Target, a putative Se/S carrier protein-like domain-containing protein (possibly just one domain of it): MKYLATFYTHFDATKYHKYIRKKGAMASLKPMPRKLSSSCGSCVVFTMAGELPLEELLTADVERLYQVDGDDYLLLGENE

Starting nanobody (VHH): QVQLQESGGGLVQPGGSLRLSCAASGSSLRLLDVGWYRQAPGKQRELVAAITDGGSTNYADSVKGRFTISRDNAKNTVYLQMNSLKPEDTAVYYCTALAEGRLDPYWGQGTQVTVSS

Backbone model:
Amino acid sequence: MKYLATFYTHFDATKYHKYIRKKGAMASLKPMPRKLSSSCGSCVVFTMAGELPLEELLTADVERLYQVDGDDYLLLGENE
Amino acid sequence: QVQLQESGGGLVQPGGSLRLSCAASGSSLRLLDVGWYRQAPGKQRELVAAITDGGSTNYADSVKGRFTISRDNAKNTVYLQMNSLKPEDTAVYYCTALAEGRLDPYWGQGTQVTVSS
């Protein structure tokens, strides 16, 4: 399952990148795709082999969490 | 630039074992996260095993207990030991490597695994 997480700050993006790698994800810190907007210009794109609960993926530091399906983005959740 | 070469694929009977190798050149795997993806005909590519540069591993539920990913940094190689193989494991297996700061992973050309009676 492929995901994209957005963040309010670049610092939060770098923290999440480290966090999700420790959960075993293949994860990259990337520029925001043109199709999406967020509070900062960086996102984390990652793939999980195993399943994790939404609560472990959508941590408090995440602005929005999307599932990625080709060129389409499905919003899974968001924080204020 | 990192180049990845998979090997060890082939034809095997159900219940058999194979060991896939992913040898890297152009850079060390020591600082990279490495994953094995597979793609069966008519299906989407799926990540089946990953190992971080720190040695943490993660597996798809469909392969847990049967597949083991490991790394040998001295040989600049990552392995996928596949035991108790099933026909459902038939696919092209790809090695991938992801460096910190890279936007996209490096990909090998793939190795075919066929599990058939």

The site ran from a basic helix of the target (K18, R21, K22, K23) through G24 into a strand (M26 to P31), and included the neighboring stretch from T47 to E51. Both chains are numbered sequentially, so nanobody positions do not follow an antibody scheme. All structures and binding effects here came from a model's prediction and scoring of the interface, not from measurement.

At the start, binder D33 and D53 formed salt bridges with target R21, and binder D104 formed one with target K30. Binder D33, L47, A50 and L98 surrounded target M26. Each step was made on the working design, meaning the best so far, and compared with it.

## Step 1: G35L+N58K

This pair was predicted to be strongly deleterious. In CDR1, G35 had only grazed target M26, while N58 in CDR2 had rested on target G24 and hydrogen-bonded to the backbone of A49 and G50. The variant could not be placed reliably. Crowding by leucine or loss of the asparagine's hydrogen bonds could each be responsible.

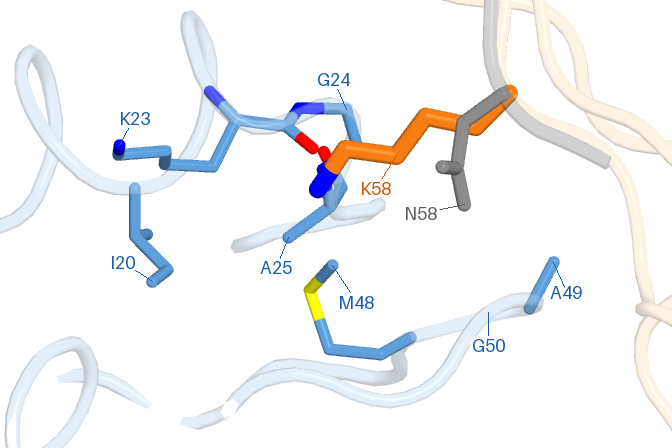
N58K overlaid on the earlier pose, with the old side chain gray, the new one orange and target residues, including G24, A49 and G50, blue. Here and below, any dashes link polar atoms that lie close in one sampled model; a bond that most other predictions lack is treated as absent in the text.

## Step 2: L98D

Aspartate underperformed in silico. The CDR3 leucine had packed against target M26 and A27, whereas D98 only skimmed those residues and S28. Binder N58 picked up a contact with target A49, but this apparently did not offset putting a short, charged side chain against a nonpolar patch.

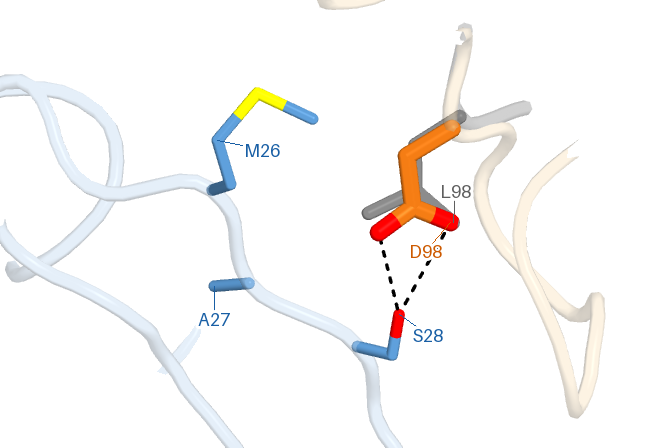
L98D beside target M26, A27 and S28.

## Step 3: L103I

The substitution was predicted to be neutral and was not kept. L103 in CDR3 had lain against target K30 and hydrogen-bonded to it through the binder backbone. Isoleucine made only a faint contact with target S28, suggesting that the leucine's interactions contributed little.

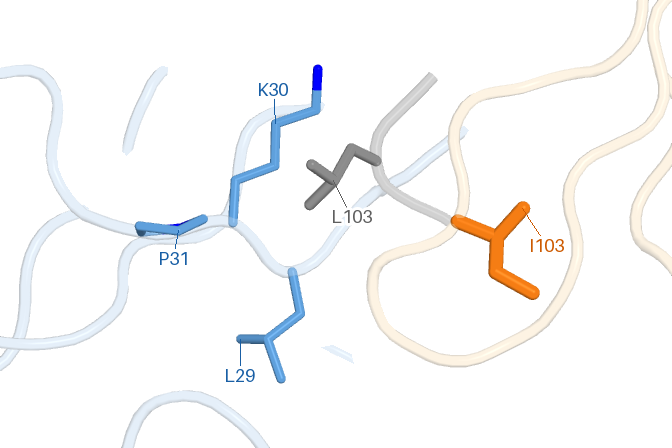
L103I with target L29, K30 and P31.

## Step 4: L103P

Proline came out level with the working design, so leucine stayed. P103 preserved the packing and backbone hydrogen bond with target K30 and added a backbone hydrogen bond to S28. The loop seemed to accept a rigid residue, although the extra bond brought no clear gain.

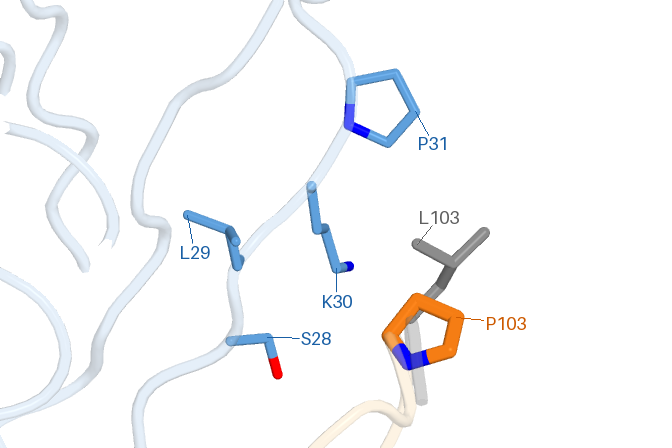
L103P along target residues S28 to P31.

## Step 5: D33E

This variant was a much poorer predicted binder. D33 in CDR1 had both paired with target R21 and packed against M26, and with glutamate no dependable complex emerged. Since the charge was unchanged, the extra methylene probably put the carboxylate out of position in a tight space.

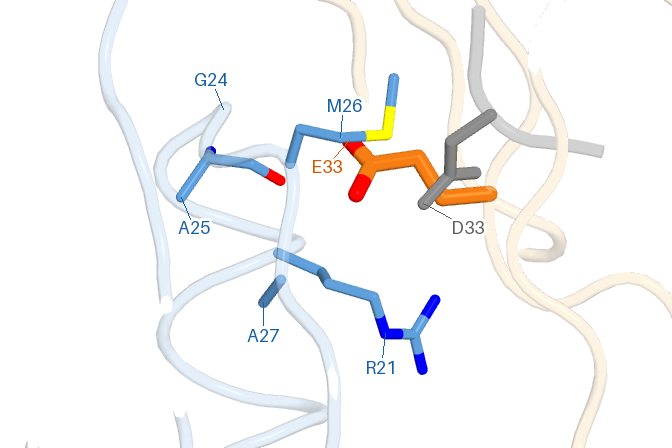
D33E near target R21 and M26.

## Step 6: G35Y

Tyrosine was inferior by the score. Glycine had sat just within reach of target M26, and the substitution left the binding mode uncertain. A plausible reading is that the aromatic ring took up room the methionine needed.

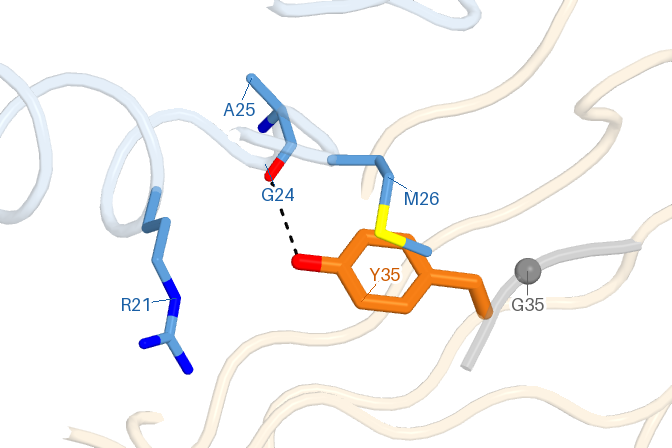
G35Y with target R21, G24, A25 and M26.

## Step 7: G35K

Lysine at the same position underperformed badly in silico, again without a trustworthy pose. It would bring both bulk and charge toward the nonpolar target M26. Every replacement tried for G35 was much larger than glycine, so lack of space is the simplest shared explanation.

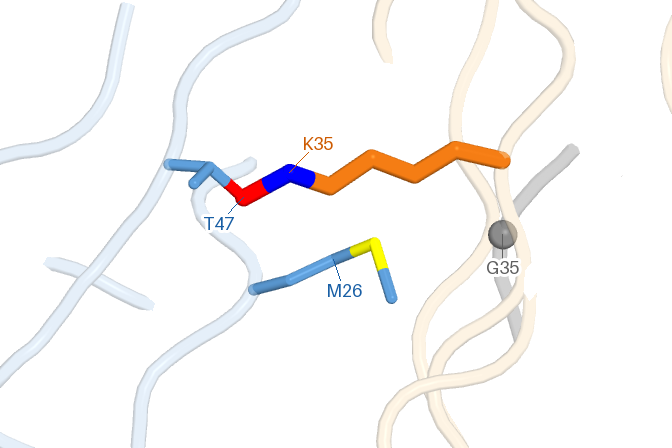
G35K next to target M26 and T47.

## Step 8: L98F

Phenylalanine was predicted to be deleterious. Where leucine had fitted against target M26 and A27, the variant had no well-defined arrangement. Hydrophobicity alone was apparently insufficient, and a flat, larger ring may match this surface less well than a branched chain.

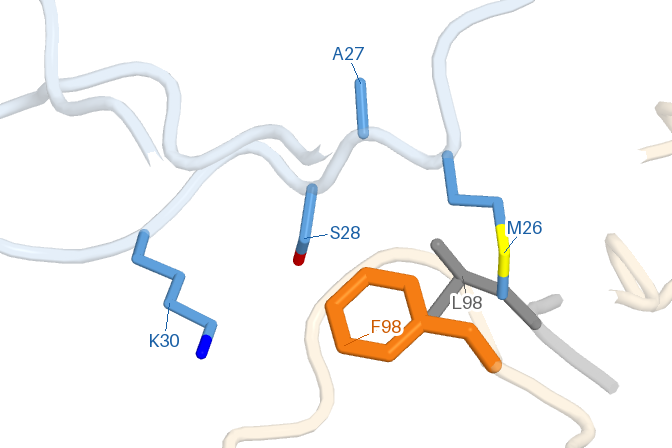
L98F with target M26, A27, S28 and K30.

## Step 9: R102H

The score hardly moved, and arginine was retained. Both residues at this CDR3 position only brushed target S28, although neighboring binder L103 gained a backbone hydrogen bond to it. The arginine's charge therefore seemed to matter little.

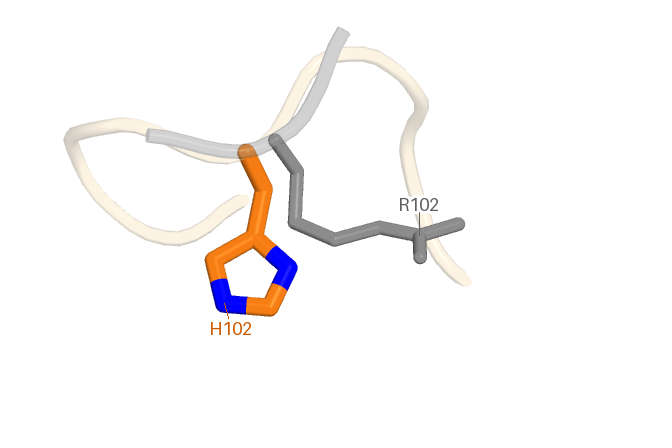
R102H, with no target residue near enough to draw.

## Step 10: L98R

Arginine was far inferior by the score, and the starting sequence remained the working design. No reliable pose replaced the one in which L98 covered target M26 and A27. With acidic, aromatic and basic replacements all losing ground, this patch appeared to prefer a medium-sized aliphatic side chain.

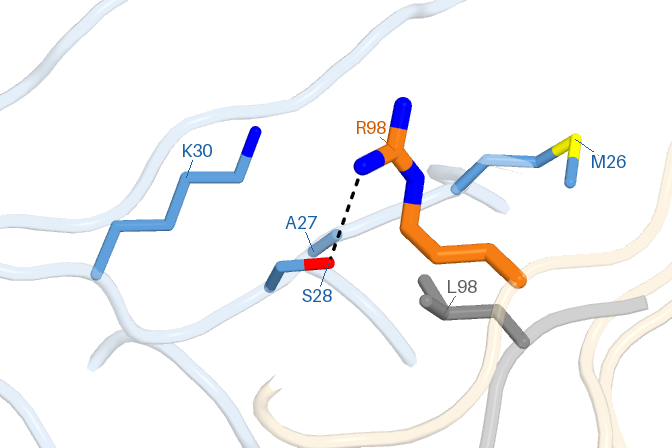
L98R beside target M26, A27, S28 and K30.

## Step 11: S56G

This substitution was predicted to be strongly beneficial and entered the working design. S56 in CDR2 had made no consistent target contact, and glycine itself only grazed target K22 and G24. The larger changes were elsewhere: binder T52 now hydrogen-bonded to the backbone of target R21 and packed against G24, while framework L47 reached target M48. Glycine allows backbone angles that serine disfavors, which may have let CDR2 settle against the end of the helix.

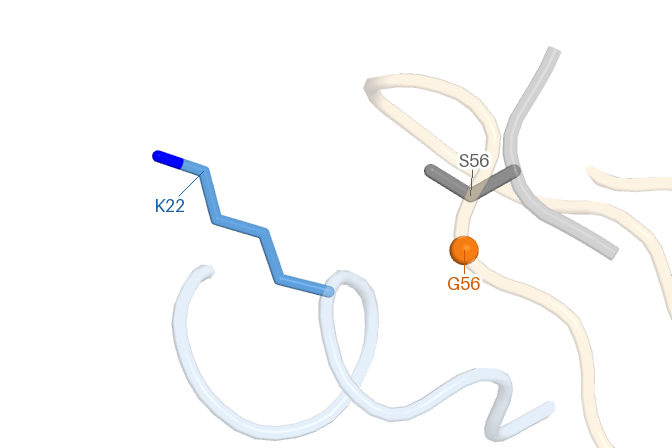
S56G near target K22.

## Step 12: T52S

Serine gave a poorer predicted binder than the new working design. The hydrogen bond from T52 to the target R21 backbone and its packing against G24 gave way to marginal contacts with R21 and K22. Serine retains the hydroxyl, so threonine's methyl group probably supplied packing and helped orient that hydroxyl.

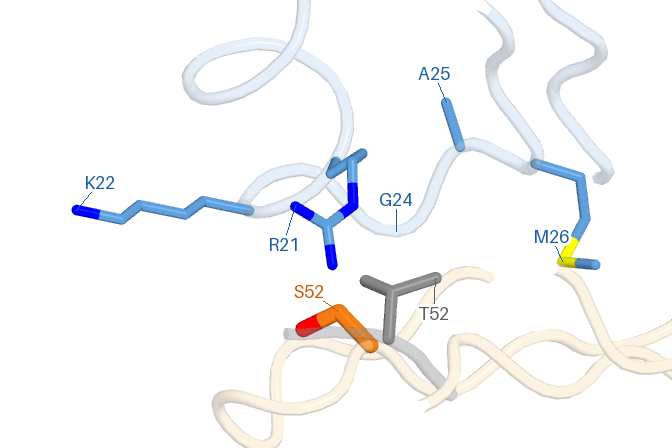
T52S with target R21, K22 and G24.

## Step 13: D33G+D104Q

The double substitution underperformed by a wide margin in silico and could not be positioned with confidence. It removed the acids that had paired with target R21 (binder D33) and K30 (binder D104), along with D33's packing against target M26. Lost charge complementarity is a likely cause, although the two effects could not be separated.

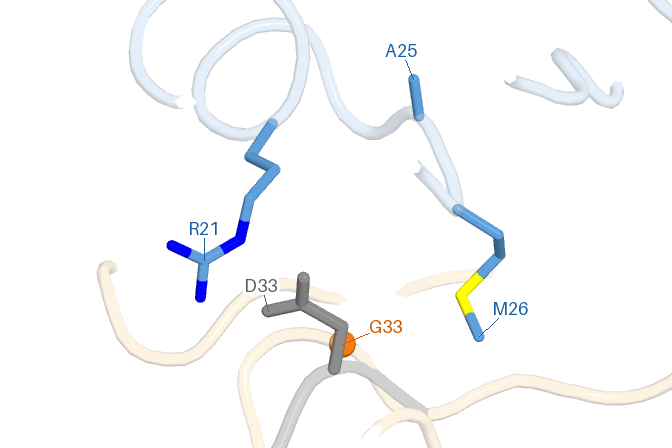
D33G overlaid on the earlier pose, with target R21, A25 and M26.

## Step 14: L103T

Threonine was predicted to be neutral and was not adopted. In this working design, L103 had backbone hydrogen bonds to target S28 and K30. T103 kept the first, lost the second and still leaned on K30, while binder R102 gained a backbone hydrogen bond to S28. The position thus tolerated a small polar residue too.

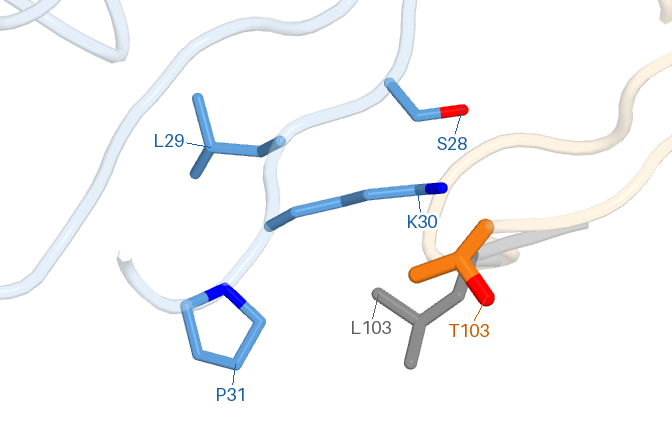
L103T along target residues S28 to P31.

## Step 15: T57I

Isoleucine outperformed threonine in silico and was carried forward with S56G. Either residue at this CDR2 position made only light contact with target K23 and G24. Binder L47 actually lost its contact with target M48, and binder L103 its hydrogen bond to target S28. The contacts do not explain the improvement.

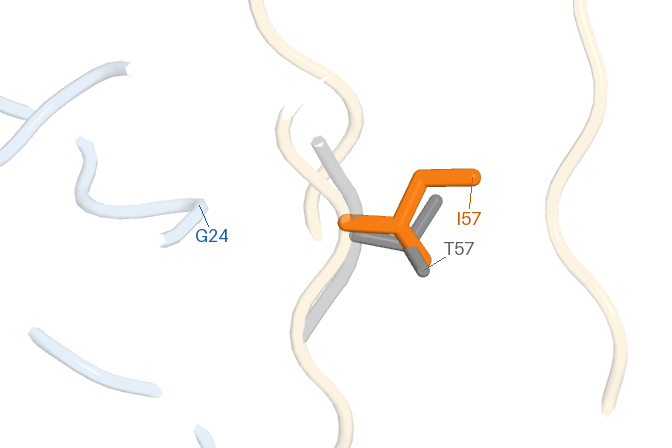
T57I beside target G24.

## Step 16: G54L+D104E

The pair was superior by the score, and both substitutions joined the working design. G54 in CDR2 had had no stable partner, whereas leucine packed against target K18, R21 and K22, presumably along the aliphatic parts of their side chains. Binder T52 also gained packing against R21.

In CDR3, D104 was by this point no longer holding a steady contact, and the longer glutamate restored the salt bridge to target K30. Either substitution, or both, could account for the gain.

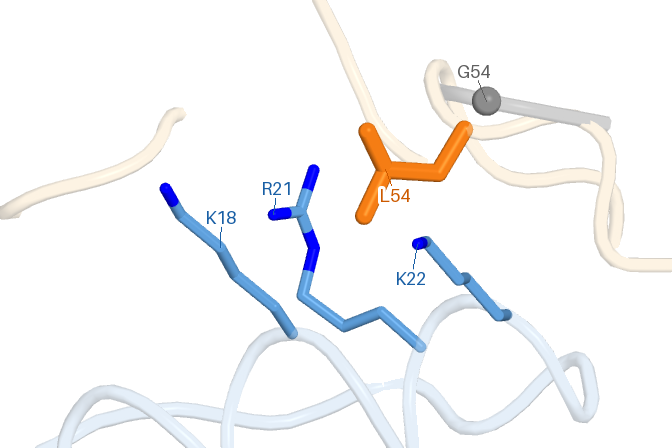
G54L with target K18, R21 and K22.

## Step 17: A99P

This made neither a better nor a poorer predicted binder, and alanine stayed. Neither residue engaged the target consistently. Although adjacent to L98 in CDR3, the position seemed able to absorb proline's backbone restriction.

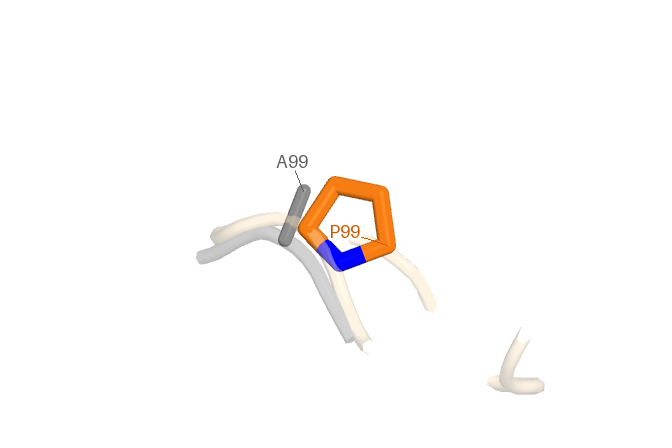
A99P, with no target residue within drawing distance.

## Step 18: T52D

Aspartate was predicted to be severely deleterious, leaving no credible pose. T52 had packed against target R21 and G24 and hydrogen-bonded to the R21 backbone. A carboxylate cannot donate a hydrogen bond as a hydroxyl does, and it is costly to bury near backbone carbonyls. Together with T52S, this suggested that both the hydroxyl and the methyl group mattered.

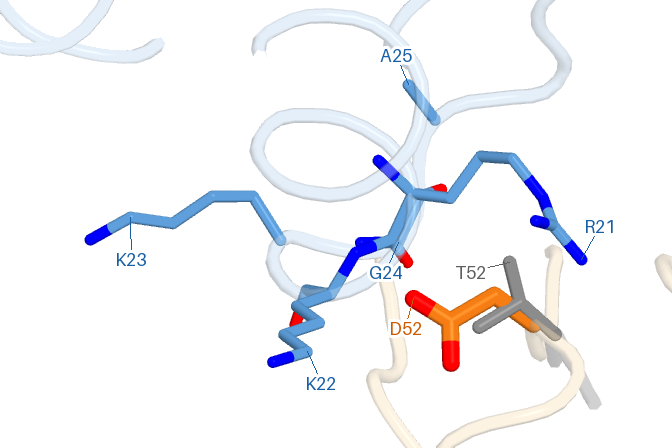
T52D overlaid on the earlier pose, with target residues R21 to A25.

## Step 19: L29I+R102Y

The combination scored on a par with the working design and was left out. Binder position 29 in CDR1 had no persistent target contact with either residue, and Y102 merely skimmed target S28, as arginine had. Both positions appeared peripheral.

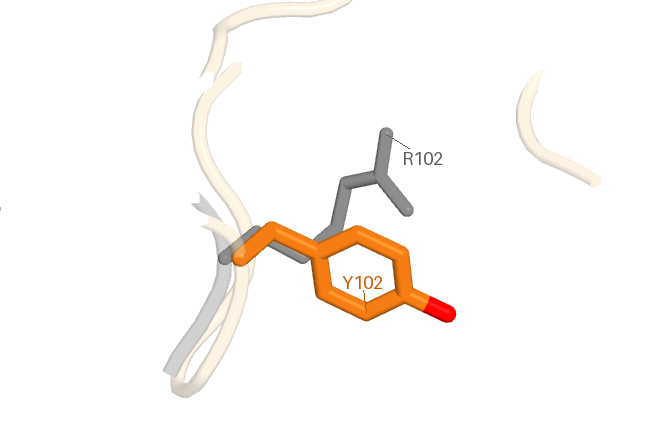
R102Y, with no target residue close enough to show.

## The final design and what the target wants

The best design overall carried G54L+S56G+T57I+D104E and was a far better predicted binder than the start, with a confidently modelled interface.

Final sequence: QVQLQESGGGLVQPGGSLRLSCAASGSSLRLLDVGWYRQAPGKQRELVAAITDLGGINYADSVKGRFTISRDNAKNTVYLQMNSLKPEDTAVYYCTALAEGRLEPYWGQGTQVTVSS

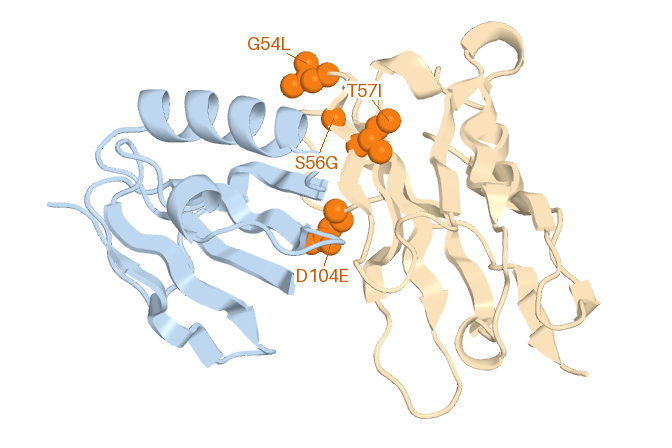
The whole final complex, with the target pale blue, the binder pale orange and the side chains that differ from the start as orange spheres.

The predictions favored a close-fitting, largely nonpolar surround for target M26, built from binder L47, A50 and L98 together with D33, with G35 apparently leaving room. They also favored acids facing the target's basic residues: D33 and D53 at R21, with the shorter aspartate preferred at 33, and E104 at K30.

CDR2 carried much of the rest. Threonine was preferred at 52 for the contact with target R21 and G24, glycine at 56 gave the largest gain, and isoleucine at 57 helped for reasons that remained unclear. L54 covered the target helix, though its benefit was seen only together with E104. Binder N58 and the backbone of Y59 hydrogen-bonded to the target's A49–G50 loop, with binder A60 packed alongside.

The changes to avoid, according to the predictions, were large residues at binder position 35, charged or aromatic ones at 98, glutamate at 33, and serine or aspartate at 52. Binder positions 29, 99, 102 and 103 tolerated the substitutions tried but offered no predicted improvement.